The target is the bacterial multiphosphoryl transfer protein, or possibly a single domain of it. Its binding site is a largely hydrophobic surface of strands, bordered by loops and helices, and the binder is a nanobody.

Target sequence: MFQLSVQDIHPGEKAGDKEEAIRQVAAALVQAGNVAEGYVNGMLAREQQTSTFLGNGIAIPHGTTDTRDQVLKTGVQVFQFPEGVTWGDGQVAYVAIGIAASSDEHLGLLRQLTQY

Starting nanobody: QVQLVESGGGSVQAGGSLRLSCAASGNISDFILMGWFRQGPGKEREGVASILVVVRSAYYTDSVKGRFTISQDNAKNTIYLQMNSLKPEDTAMYFCAGLQLPESSYDGISIVLYWGRGTQVTVSS

Residues are numbered sequentially along each chain, without an antibody numbering scheme. At the start, the nanobody's CDR1 lies against target L4, I58, V78, V95 and I97, CDR2 meets target I9, Q80 and Y94, and CDR3 reaches from target F2 to L109. All structures and binding outcomes here are computational estimates, and none has been measured. Every substitution is made in the nanobody, and each mutant is compared with the parent sequence, the best design up to that point.

Q: What does A58L, in CDR2, do to predicted binding?

A: Computed binding goes down. A58 only grazes target Q80, and the mutant cannot be placed reliably on the target. Leucine may be too bulky here, but there are no new contacts to check that against.

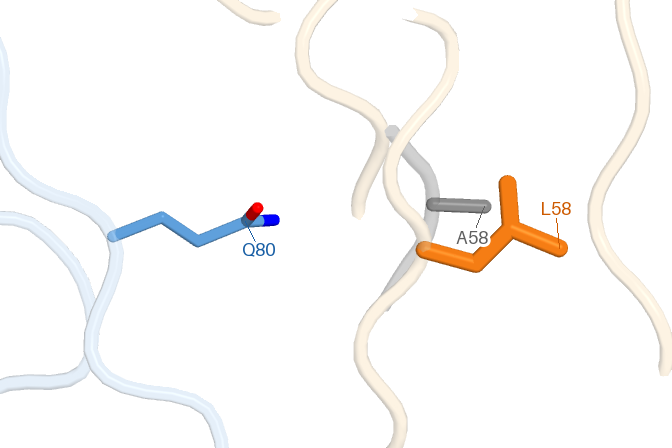
A58L beside target Q80, with the old side chain in gray, the new one in orange and the target in blue. In every panel, a dashed line is a polar contact in that particular model; the text follows the consensus of the predictions, so the two can differ.

Q: How does a mutant with V54W in CDR2 and G108M and I111E in CDR3 fare?

A: It is disfavored by the calculation. In the parent sequence, V54 rests on target I9, G108 skims the surface, and I111 sits against target I60, I99 and L109. The mutant has no dependable pose. A charge in that hydrophobic patch could be costly, as could either bulky addition.

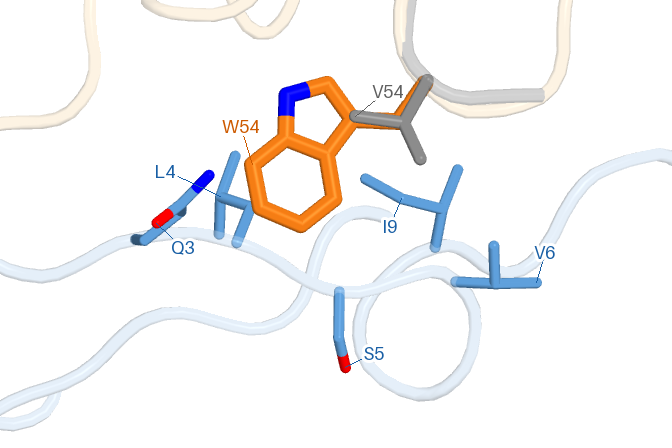
V54W, overlaid on the parent's pose, with target L4, S5, V6 and I9.

Q: What follows from L101F in CDR3?

A: A predicted loss. L101 fits against target F2 and V76, whereas the mutant's placement is uncertain. Both side chains are hydrophobic, so the larger, flatter ring may simply be a poorer fit.

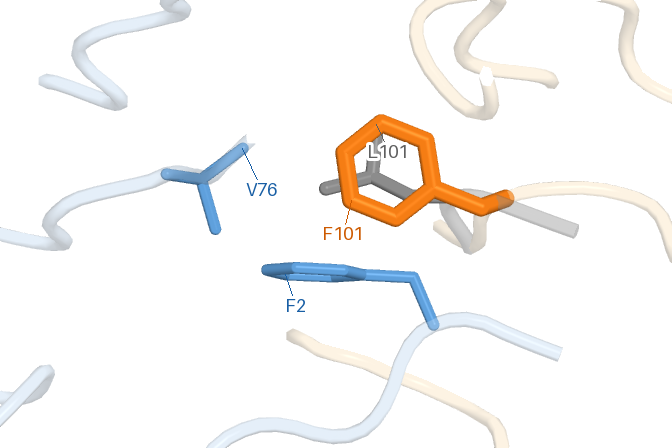
L101F with target F2 and V76.

Q: S105N exchanges one polar CDR3 residue for another. What is the result?

A: The calculation disfavors it. S105 has no consistent contact with the target, and no trustworthy complex emerges for the mutant, so the contacts leave this result unexplained.

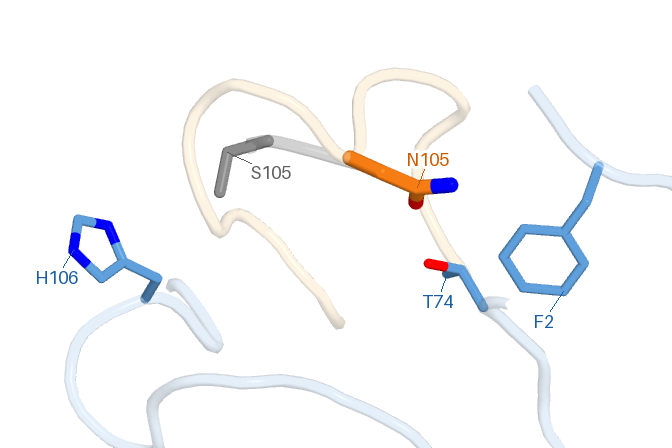
S105N, superimposed on the parent's pose, near target F2, T74 and H106.

Q: What happens when G108L, I111V and Y114I are combined in CDR3?

A: Computed binding falls, and the binding mode becomes unclear. Of the original residues, only I111 is well engaged, with target I60, I99 and L109. Valine might fill that space less completely, but its effect cannot be separated from the other substitutions.

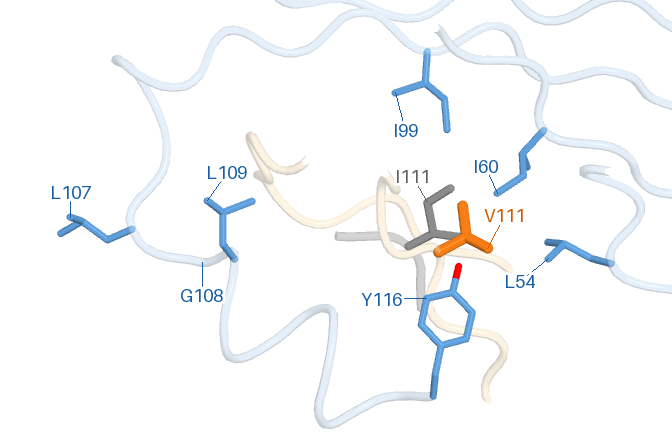
I111V among target L54, I60, I99 and L109.

Q: How does A58P, in CDR2, compare with the parent sequence?

A: It gives a large predicted gain and is carried forward. Like alanine, proline only brushes target Q80. The differences appear elsewhere: the backbone of binder S57 gains a hydrogen bond to target Q80, binder V55 reaches target P11, and binder Q100 meets target M1. Proline restricts backbone rotation, so it may hold its neighbors in a shape that suits the target.

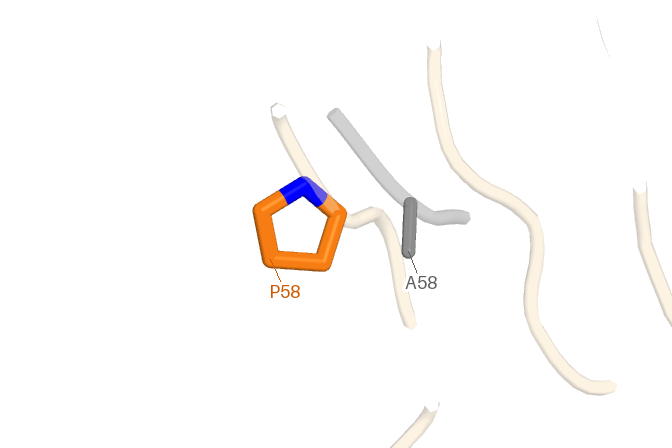
A58P, with no target residue near enough to be drawn.

Q: What is the combined effect of Q100K, S110N and I111V in CDR3?

A: Computed binding drops sharply. Lysine loses the contact that Q100 makes with target M1, and position 110 stays unengaged. Residue 111 leaves target L54 and I60 for target L110 and a backbone hydrogen bond with target R111. New contacts from binder V54 to target V6 and binder L99 to target I97 do not compensate. The loop seems to shift, though no single substitution can be blamed.

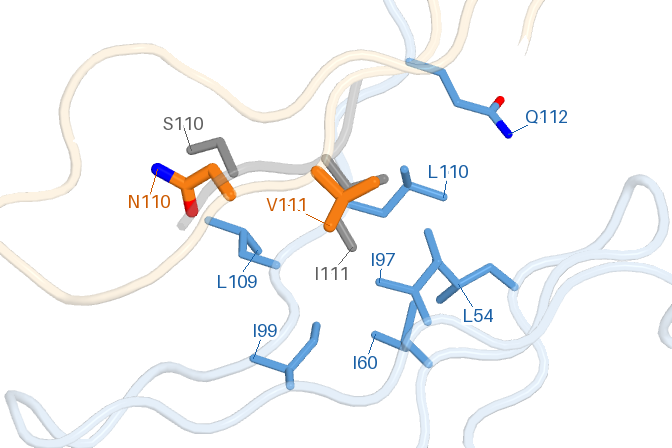
I111V and S110N with target L54, I60, L109 and L110.

Q: What does the calculation make of L52N in CDR2?

A: It is strongly disfavored. L52 lies against target P11 and Q80, and the mutant finds no convincing pose. Asparagine is similar in size but polar, which suggests that the nonpolar surface of leucine matters here.

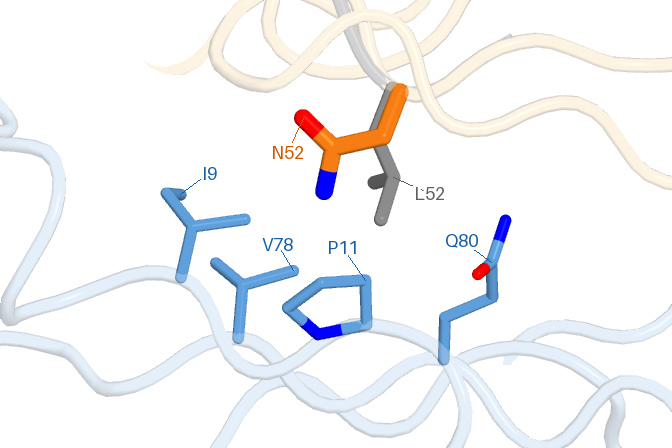
L52N, laid onto the parent's pose, with target I9, P11, V78 and Q80.

Q: How does S57Y in CDR2 do alongside G108R and V112S in CDR3?

A: The predicted loss is large, and the complex cannot be modelled with confidence. S57 hydrogen-bonds to target Q80 through both backbone and side chain, while G108 only skims target E105 and V112 has no regular partner. Replacing the small serine with a ring is a plausible cause, but the other substitutions may contribute.

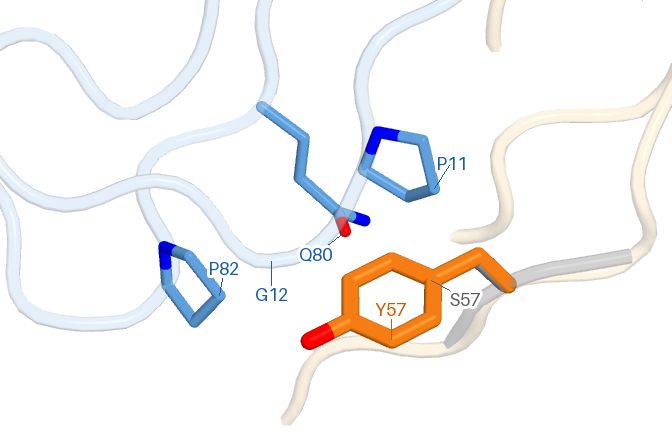
S57Y, overlaid on the parent's pose, with target P11, G12, Q80 and P82.

Q: What comes of P102L in CDR3?

A: Computed binding rises greatly, and the parent sequence now carries A58P and P102L. Proline hardly reaches target M1, whereas leucine settles against it. Binder L99 also picks up target I97, and binder Y106 picks up target H106. A longer nonpolar side chain suits methionine, and releasing the proline constraint may help the loop adjust.

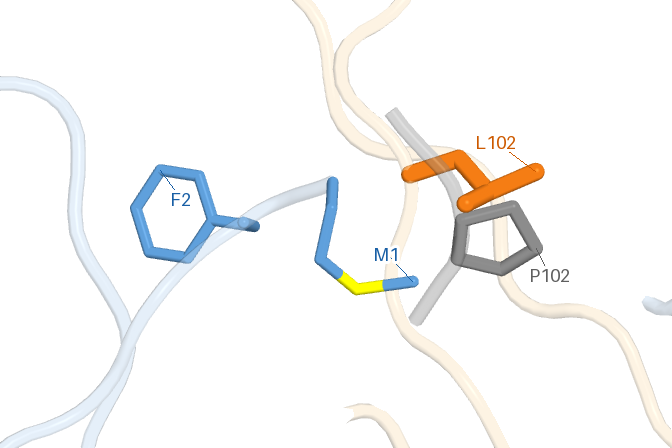
P102L with target M1 and F2.

Q: E103G removes a CDR3 side chain. How does predicted binding respond?

A: It goes down. E103 leans on target F2, which glycine scarcely touches. Binder Y106 also loses target H106, and binder D107 loses its backbone pairing with target S102. Reduced packing on the aromatic ring, a more flexible loop, or both could be responsible.

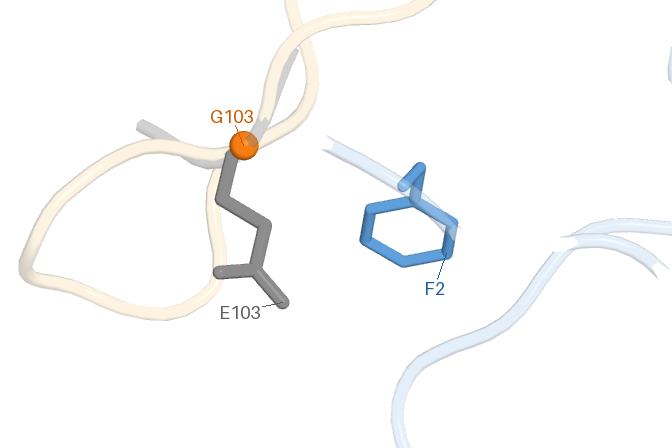
E103G beside target F2.

Q: What is the outcome of L52Q in CDR2?

A: A large predicted loss. The parent's leucine rests on target P11 and Q80, and with glutamine the pose is unresolved. Amides of two different lengths have now fared badly here, pointing to polarity more than reach as the problem.

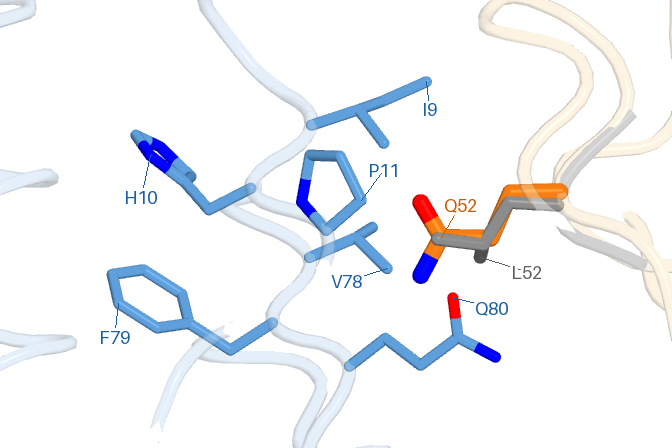
L52Q with target I9, P11, V78 and Q80.

Q: Where does a CDR3 mutant with E103A, D107G and L113F stand?

A: Computed binding is about unchanged, so the parent sequence stays. A103 still contacts target F2, and G107 keeps a backbone bond with target S102. Residue 113 moves its packing from target L109 to I58, and its backbone pairing from target L110 and Q112 to target L113. Binder L101 gains target F2, but binder L99, Y106 and R117 lose target I58, H106 and Q115, respectively. Opposing effects may cancel.

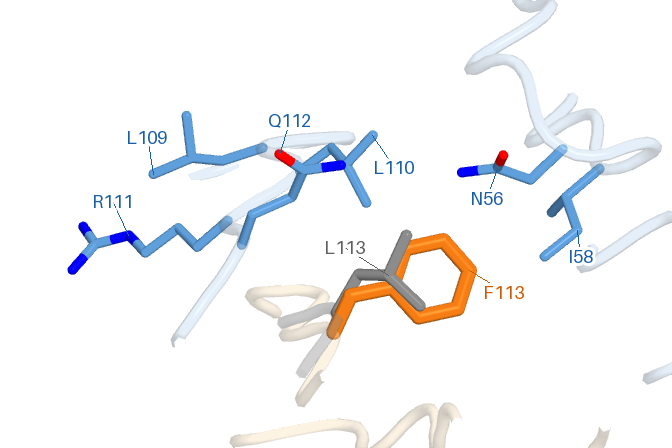
L113F with target N56, I58, L109 and Q112.

Q: How is I32H, in CDR1, judged?

A: The calculation heavily disfavors it and yields no reliable pose. I32 nestles against target L4 and I97, both aliphatic. A polar histidine ring would probably find little there to satisfy its hydrogen-bonding groups.

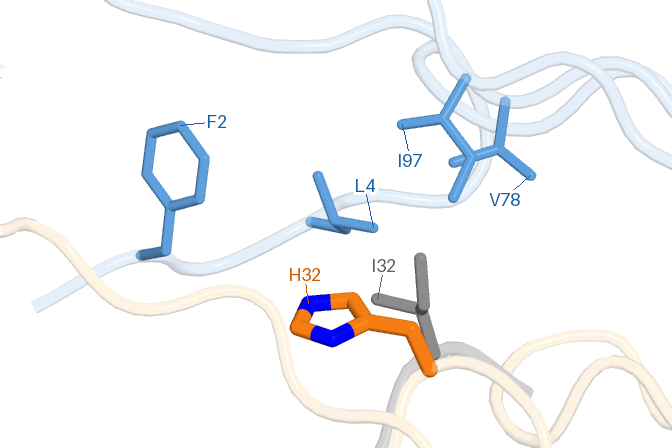
I32H with target F2, L4, V78 and I97.

Q: What does L113V do in CDR3?

A: Predicted binding holds roughly level, and the substitution is not kept. Leucine contacts target L109 and pairs with the backbone of target L110 and Q112, while valine only grazes that stretch. Binder L101 gains target F2, as binder Y106 leaves target H106 and binder D107 loses its backbone pairing with target S102. The contacts do not explain why these losses cost so little.

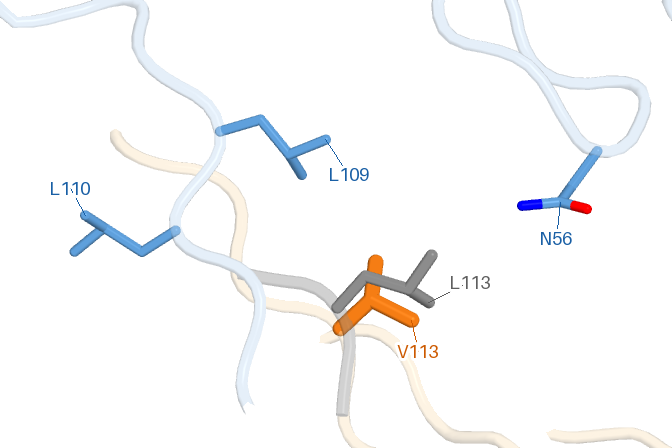
L113V with target N56, L109 and L110.

Q: D30S, V55I and Y106R alter CDR1, CDR2 and CDR3, respectively. What happens?

A: Computed binding falls steeply. S30 retains target M1, and I55 adds target P11 to V6 and I9, but R106 gives up target H106. Elsewhere, binder S57 loses its backbone bond to target Q80, binder L102 leaves target M1, and binder I111 leaves target L54. These scattered losses may outweigh new contacts from binder L52 and L101 to target I9 and F2, although which substitution causes them is unknown.

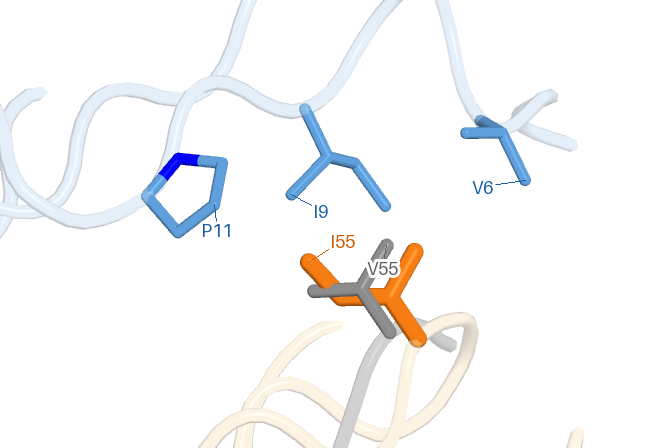
V55I with target V6, I9 and P11.

Q: How does Y106T, in CDR3, fare on its own?

A: The calculation shows no clear preference, and the parent sequence is retained. Tyrosine lies against target H106. Threonine instead touches and hydrogen-bonds to target E105, with a backbone bond to target S103. Binder D107 loses its backbone pairing with target S102, and binder I109 loses target I99. The new polar contacts appear to be an even trade.

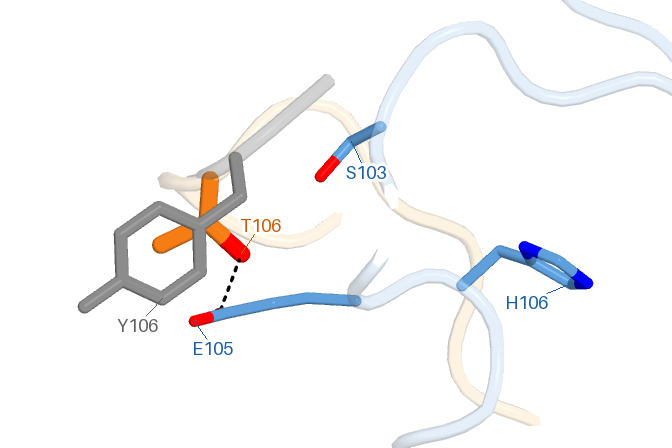
Y106T with target S103, E105 and H106.

Q: What results from I32V in CDR1, V54L in CDR2 and L113F in CDR3?

A: The mutant is favored by the calculation, and all three substitutions are kept. V32 holds target L4 and exchanges target I97 for V78. Binder residue 54 moves from target I9 to target L4 and S5. F113 leaves target L109 for target L54, I58 and Q112, and its backbone now pairs with target R111 and L113. Binder L52 gains target I9 and binder L101 gains target L4, while binder D107 loses its backbone pairing with target S102. The resized hydrophobic side chains may fit better as a set, but none can be credited alone.

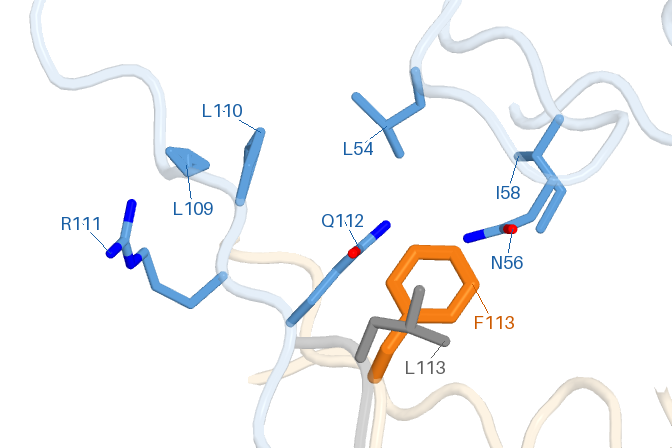
L113F with target L54, I58, R111 and Q112.

The best design overall carries I32V, V54L, A58P, P102L and L113F. Its computed binding is far above that of the starting nanobody, and its interface is predicted with confidence.

Final nanobody: QVQLVESGGGSVQAGGSLRLSCAASGNISDFVLMGWFRQGPGKEREGVASILVLVRSPYYTDSVKGRFTISQDNAKNTIYLQMNSLKPEDTAMYFCAGLQLLESSYDGISIVFYWGRGTQVTVSS

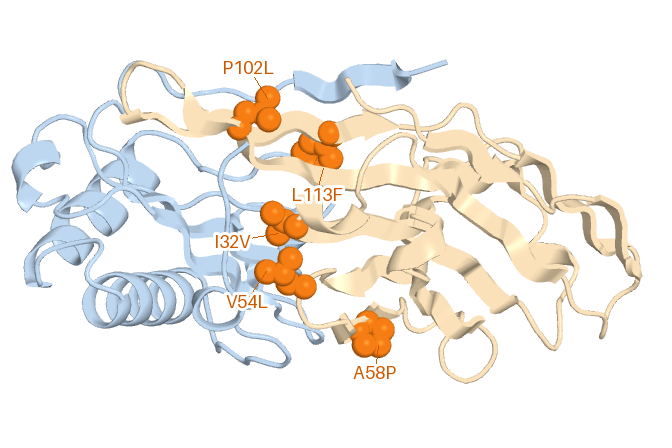
The whole final complex, with the target in pale blue, the nanobody in pale orange and the side chains that differ from the start as orange spheres.

For this target, the predictions favor broad hydrophobic coverage. In CDR1 and CDR2, that means aliphatic side chains at binder 32, against target L4 and V78, and at 52, against target I9, P11 and Q80, with 54 and 55 covering the neighboring surface. Binder S57 supplies hydrogen bonds to target Q80, and proline is preferred at 58, probably for its backbone shape.

In CDR3, the predictions favor leucine at 101, against target F2, L4 and V76, and at 102, against target M1. Binder I109 also meets target F2 and V76, while binder I111 and F113 cover the patch formed by target L54, I58 and I60. The backbones of binder F113 and framework W115 pair with the target's C-terminal stretch. Binder positions 106 and 113 allow some variety.

The calculation argues against polar residues at binder 32 and 52, leucine at 58, phenylalanine at 101, glycine at 103 and asparagine at 105. Every mutant that replaces binder S57, G108 or I111 is also disfavored, though that evidence is weaker because those substitutions always come with others.